# Nanobody design against a streptococcal DNA alkylation repair enzyme

The target is a DNA alkylation repair enzyme from Streptococcus.

Target sequence: MSLADLLEELEAAKDLEKAGPMEAYMRNQFPFLGIVAPERNALYKKYFPSAKKAKVIDWAFVETCWEKEPREYQYVAANYLKAMQSYLTESDLPNLSVWS

Starting nanobody sequence: QVQLVESGGGSVQAGGSLRLSCVASGDFSSYIILGWFRQAPGKEREGVAALIVAIGSTYYADSVKGRFTVSLDNAKNTVYLQMNSLKPEDTALYYCAALVVEGDDDDDVDARIYWGQGTQVTVSA

A model of the two together, with the target as the first chain:
Amino acid sequence: MSLADLLEELEAAKDLEKAGPMEAYMRNQFPFLGIVAPERNALYKKYFPSAKKAKVIDWAFVETCWEKEPREYQYVAANYLKAMQSYLTESDLPNLSVWS
Amino acid sequence: QVQLVESGGGSVQAGGSLRLSCVASGDFSSYIILGWFRQAPGKEREGVAALIVAIGSTYYADSVKGRFTVSLDNAKNTVYLQMNSLKPEDTALYYCAALVVEGDDDDDVDARIYWGQGTQVTVSA
């Protein structure tokens, strides 16, 4: 199961009826897919075991999530980094361009 | 809200030393990476040194290896950059930066990059 498949699954789970209230709750600062935390957690938890076996950070995945406008992608990137933080090494730090 | 405040910049002759400090709001429990960046006039901002909080590993740009040391003082919520054997090409505005992940797994978790205001380092020949 690849992280690219996770991105496709997130897009497929879009729920415009839930997106509106979520956007209003955040004062319309961000667009949303409409995927609440319990549903979002159930989606990404299937993918992270395979990501952990690689023991390397997929910065292309993180950067893709940060470039997307819907807020849920940023939440999933944060979940990923938190889950993978023990696998960070000095070789990951030259990817500092994703810091901006 | 994370706040980072740099200090310790100044003017020094080549071969001299300076120690930069970056005081962070709160403790480091949510911090993933703490780092130092710099931007010289007319150049792009570049990474200088960084520290991975969970494991204590450090990274240095090739141009500063052996001369600069990044370190952490948890009791003071402060990250340091010790700069030795300074060269004119080290002249820049130095920024503290942090990658911070906030929130519980049961709720929304967010990753943010925070930047300090910068502190000037000037190294004269």

All structures and binding outcomes here are computed predictions, not experimental measurements.

Candidate 1. If the binder takes on I to E at position 33 (CDR1), I to T at 52 (CDR2) and D to Y at 104 (CDR3), it will likely bind far less well than the reference (the best design so far, here the starting one). In the reference, I33 rests on target L93 and W99, I52 on target L88 and T89, and D104 only grazes target K82. The candidate cannot be placed reliably. Polar side chains probably suit the leucine and tryptophan surface poorly, though no replacement is tested alone.

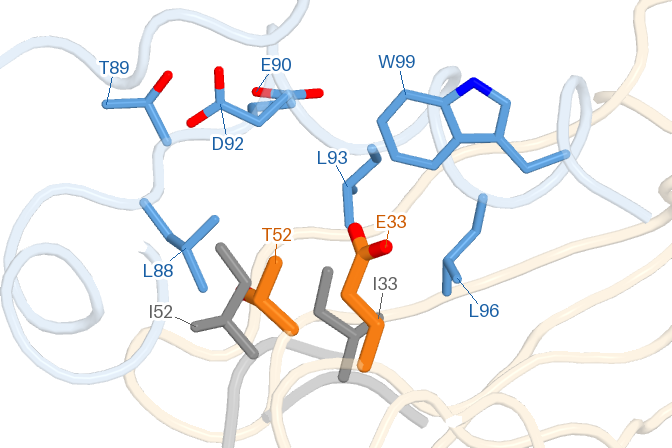
I to E at 33 and I to T at 52 near target L88, T89, L93 and W99, with old side chains gray, new ones orange and target residues blue. Only one of the repeated predictions is pictured each time, with dashes for its possible hydrogen bonds; the text follows the consensus of the predictions, so the two can differ.

Candidate 2. The change is I to D at position 33 and L to Y at 99 (CDR3), and the predicted hold is far looser. Binder I33 and, marginally, L99 touch target W99 in the reference, while the candidate has no dependable binding geometry. Burying a charge against target L93 and W99 is a plausible cost, and the larger tyrosine may add to it.

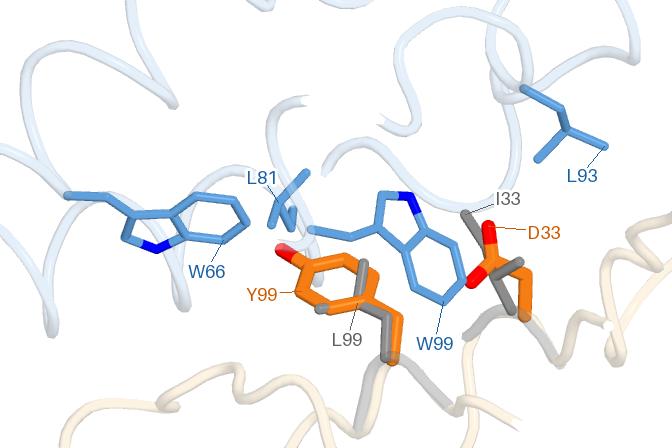
I to D at 33 and L to Y at 99, overlaid on the reference pose, with target W66, L81, L93 and W99.

Candidate 3. For D to Q at position 104 and A to W at 111, both in CDR3, predicted affinity declines from the reference. D104 has little contact to lose, whereas the small A111 sits against target A78. Tryptophan may be hard to accommodate against that helix, but the candidate's placement is too uncertain to show this.

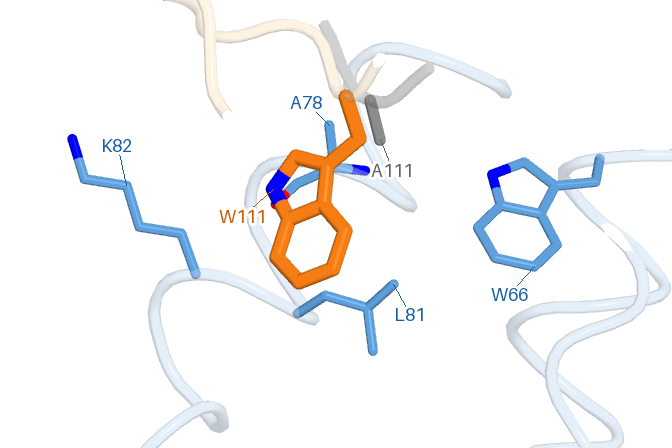
A to W at 111, with target W66, A78, L81 and K82.

Candidate 4. With I to N at position 32 (CDR1), Y to E at 59 (CDR2) and D to T at 105 (CDR3), engagement will likely be greatly impaired. In the reference, I32 meets target Q85 and Y59 covers target L93, while D105 has a salt bridge with target K82 and a backbone hydrogen bond to target N41. No reliable complex emerges, and lost packing or lost charge pairing could each be responsible.

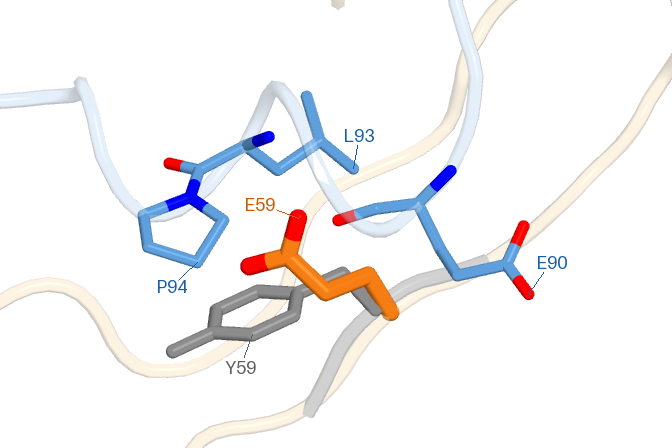
Y to E at 59, overlaid on the reference pose, with target E90, L93 and P94.

Candidate 5. Changing Y to E at position 59 and D to L at 107 (CDR3) gives a looser predicted hold. D107 only brushes target A37 in the reference, and the new contacts cannot be assigned with confidence. Glutamate is probably a poor substitute for an aromatic ring on target L93, particularly with the acidic target E90 nearby.

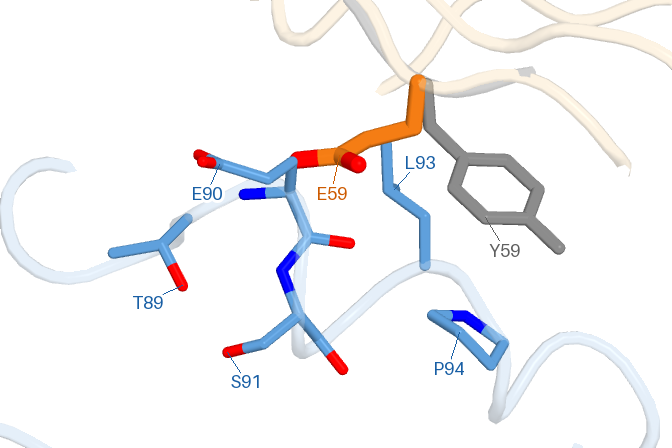
Y to E at 59, superimposed on the reference pose, with target T89, E90, L93 and P94.

Candidate 6. Computed affinity for Y to H at position 59 and V to I at 101 (CDR3) falls below the reference. Histidine still touches target L93, and isoleucine keeps target K82 while also reaching A78. Elsewhere, binder D105 loses its backbone hydrogen bond to target N41. Since both replaced positions keep their partners, the contacts do not clearly explain the decline.

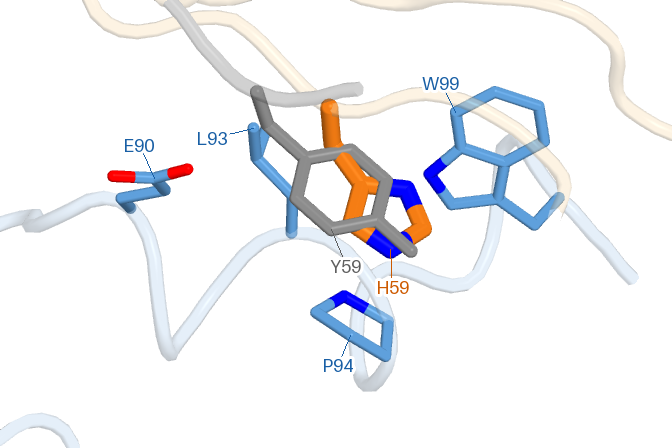
Y to H at 59, with target E90, L93, P94 and W99.

Candidate 7. If the binder takes on I to V at position 52 and D to S at 108 (CDR3), its engagement will likely be impaired. Valine shortens the side chain facing target L88 and T89. Serine removes an aspartate that pairs with target R40 and leans on Y75. The lost charge may matter, but without a trustworthy pose the cause stays open.

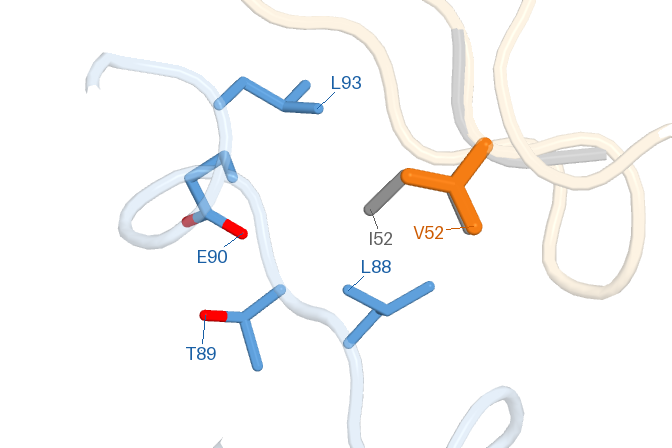
I to V at 52, overlaid on the reference pose, with target L88, T89, E90 and L93.

Candidate 8. The change is D to E at position 108 and D to I at 110 (CDR3), and the predicted hold is tighter. E108 stays on target Y75 without the old salt bridge to R40, and position 110 trades a salt bridge with target R71 for contact with Y75. Binder D107 gains contact with target A37 and a backbone hydrogen bond to R40, while binder D105 lets go of target N41 and K82. Covering the tyrosine with a nonpolar side chain may be worth more than charge pairs that compete with water. This candidate becomes the reference.

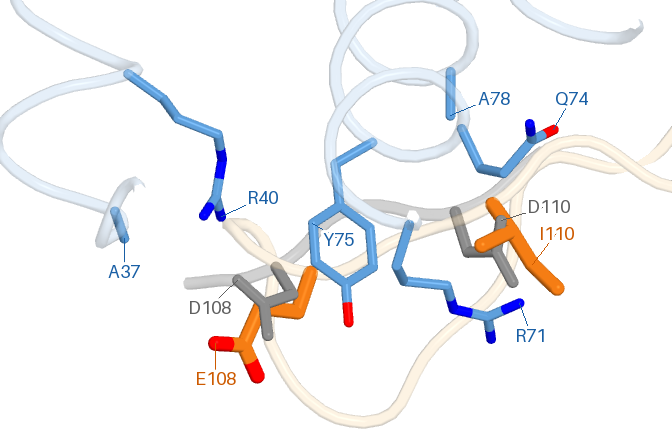
D to E at 108 and D to I at 110, with target A37, R40, R71 and Y75.

Candidate 9. For L to I at position 34 (CDR1), I to S at 55 (CDR2) and D to G at 106 (CDR3), predicted affinity improves greatly. Position 34 has no lasting target contact before or after. Position 55 leaves target S86 and skims L88, and position 106 swaps a faint contact with target N79 for one with K82. The clearer change is at binder D107, which exchanges its A37 contact and R40 backbone bond for a salt bridge with target R40, plus packing and a hydrogen bond with target Y44. Glycine may let the loop seat its neighbour better, although its effect is not isolated. All three replacements carry forward into the reference.

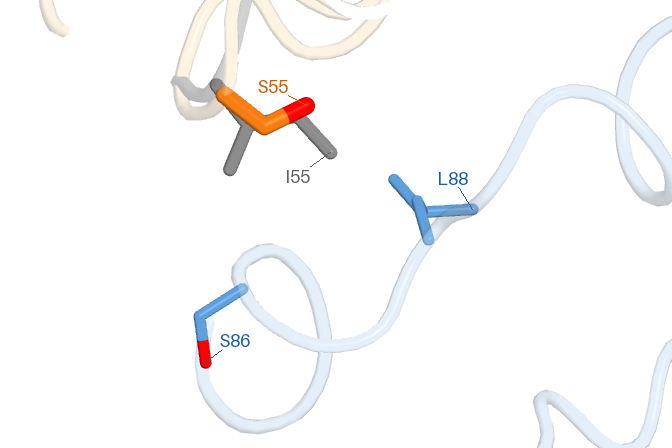
I to S at 55, with target S86 and L88.

Candidate 10. With A to Y at position 50 and I to F at 52, both in CDR2, engagement will likely be severely impaired. Both rings keep the old contacts around target L93, and F52 adds target E90. However, binder I33 loses target L93, binder Y59 loses target P94, and binder L99 loses target W66. The added bulk appears to push neighbouring side chains off the surface.

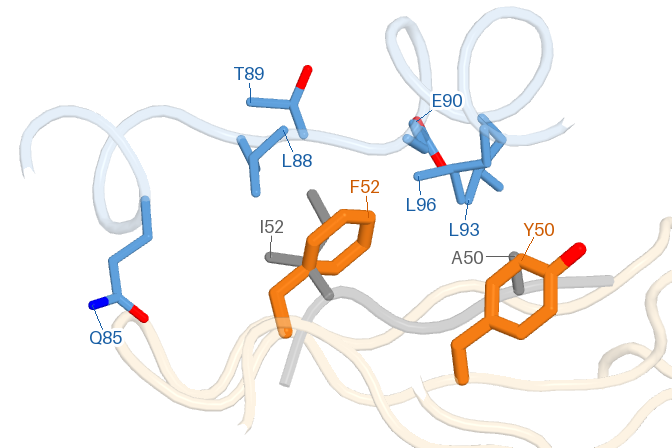
A to Y at 50 and I to F at 52, with target L88, T89, E90 and L93.

Candidate 11. Changing Y to M at position 59 and I to M at 110 makes the modelled hold much looser. Position 59 moves from target L93 and P94 to T89 and E90, and M110 spreads from target Y75 onto R71 and Q74 as well. The binder shifts, gaining polar bonds to target E90 and S97 but pulling its I33 off target L93 and W99. The new bonds apparently fail to repay that hydrophobic packing.

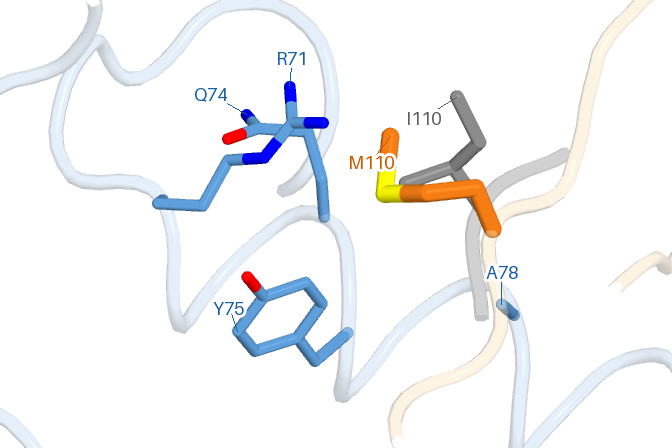
I to M at 110, with target R71, Q74, Y75 and A78.

Candidate 12. Expected affinity for I to L at position 33 and D to N at 107 drops far below the reference. The binder settles differently, with L33 on target L88 and L96 instead of L93 and W99. Neutral N107 keeps none of the aspartate's links to target R40, Y44 and N79. Both replacements look conservative, yet branching at 33, charge at 107, or both seem to matter.

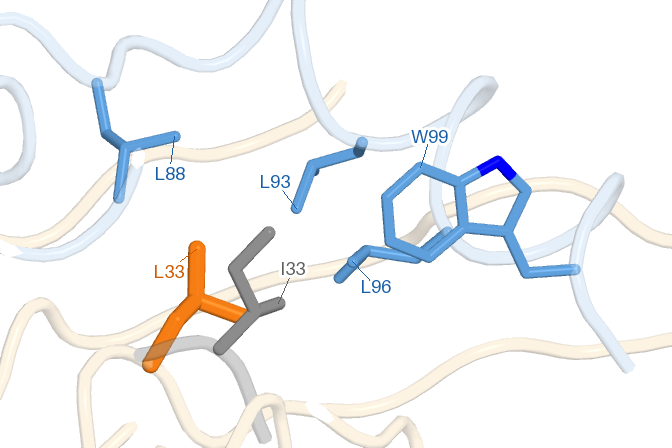
I to L at 33, with target L88, L93, L96 and W99.

Candidate 13. If the binder takes on I to L at position 32 and I to A at 52, its engagement will likely be enhanced. L32 keeps target Q85 and adds L81, while A52 retains target L93 and releases L88 and T89. Binder S55 now hydrogen-bonds to the backbone of target L88, and binder S57 meets target T89. Alanine may let CDR2 settle closer, and leucine's added reach may also help. This candidate becomes the reference.

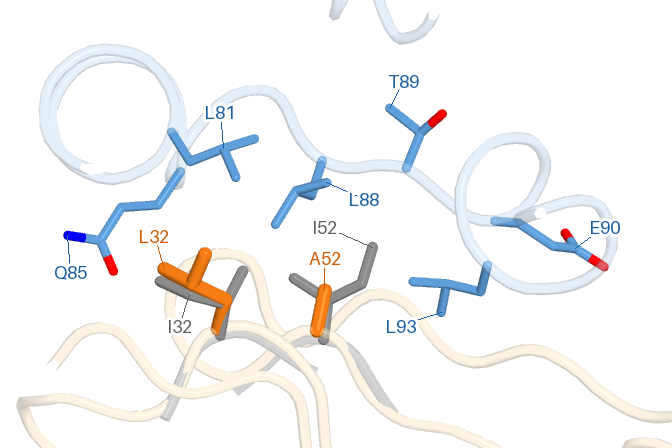
I to L at 32 and I to A at 52, with target L81, Q85, L88, T89 and L93.

Candidate 14. The change is L to F at position 51 (CDR2) and A to W at 111, and the predicted hold is far looser. Position 51 loses a glancing contact with target L93. W111 extends beyond target A78 to V62, W66, A77, L81 and V98, while binder D107 loses its hydrogen bond to target Y44. The broader contact does not explain the result; tryptophan may crowd the site, or phenylalanine may disturb the nanobody itself.

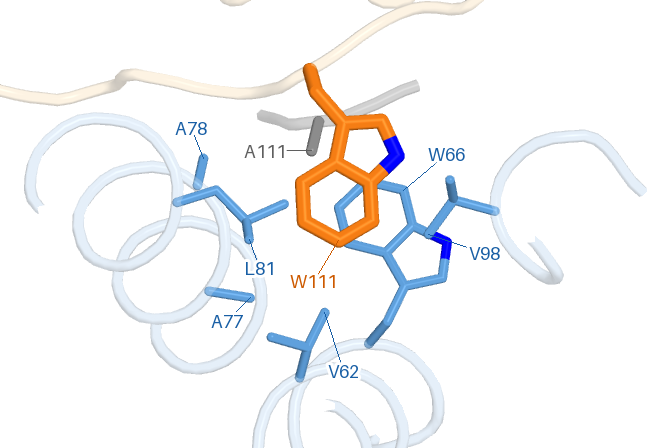
A to W at 111, with target V62, W66, A77, A78, L81 and V98.

Candidate 15. For I to A at position 33 and V to F at 101, computed affinity declines from the reference. A33 keeps target W99 but no longer reaches L88 or L93, and F101 lies against target L81 and K82 where valine made only light contact. Binder K65 and D104 gain salt bridges with target E90 and R71 respectively. Binder A52 loses target L93, and binder D107 loses its bonds to target R40 and Y44. Thinner coverage of target L93 is a plausible cost.

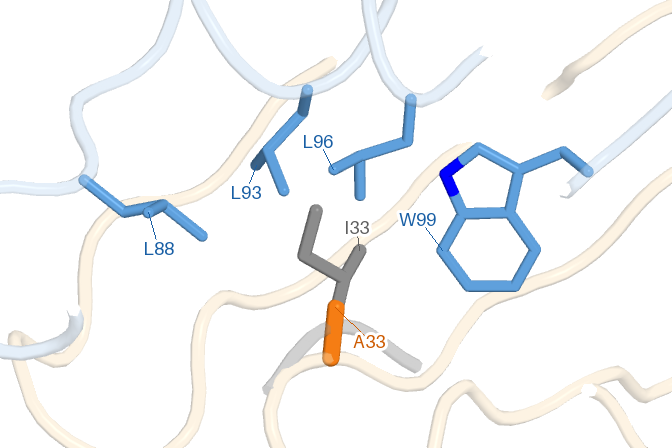
I to A at 33, with target L88, L93, L96 and W99.

Candidate 16. With V to F at position 101 and D to A at 105, engagement will likely stay about the same. F101 contacts target A78, L81 and K82, and A105 reaches target Y25 and M26, where aspartate had no stable partner. Binder D107 again leaves target R40 and Y44 as binder K65 and D104 form salt bridges, so gains may offset losses. Since F101 is tolerated here, alanine at 33 is the likelier cause of the previous decline. The reference is unchanged.

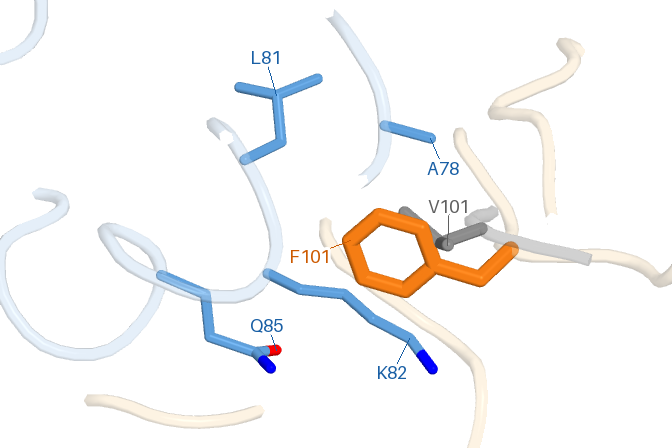
V to F at 101, with target A78, L81, K82 and Q85.

The best design is candidate 13, which includes the replacements from candidates 8 and 9 and is predicted to bind far better than the start, with a confidently modelled interface.

Final sequence: QVQLVESGGGSVQAGGSLRLSCVASGDFSSYLIIGWFRQAPGKEREGVAALAVASGSTYYADSVKGRFTVSLDNAKNTVYLQMNSLKPEDTALYYCAALVVEGDDGDEVIARIYWGQGTQVTVSA

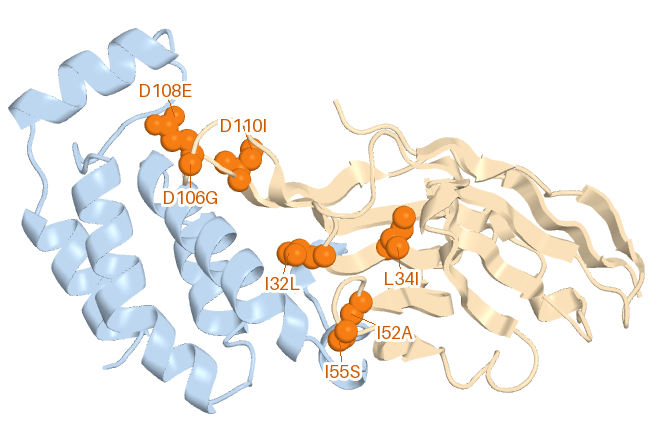
The final complex, with the target pale blue, the binder pale orange and side chains that differ from the start as orange spheres.

The predictions favor close hydrophobic packing on target L88, L93 and W99. On the binder, that means isoleucine at 33, tyrosine at 59 and small residues at 50 and 52, with F37, L99, I113 and W115 gathered around the target's W99. Leucine at 32 extends the patch to target L81, and serine at 55 bonds to the target backbone.

In CDR3, they favor glycine at 106, acidic side chains at 107 and 108 (both pair with target R40 in the final design), isoleucine at 110 on target Y75, and compact V109 and A111 on target A78. They disfavor acidic residues at 33 or 59, reshaping I33, paired aromatics at 50 and 52, and tryptophan at 111. These preferences are inferred from replacements made in combination, and extra contacts alone do not assure better predicted binding.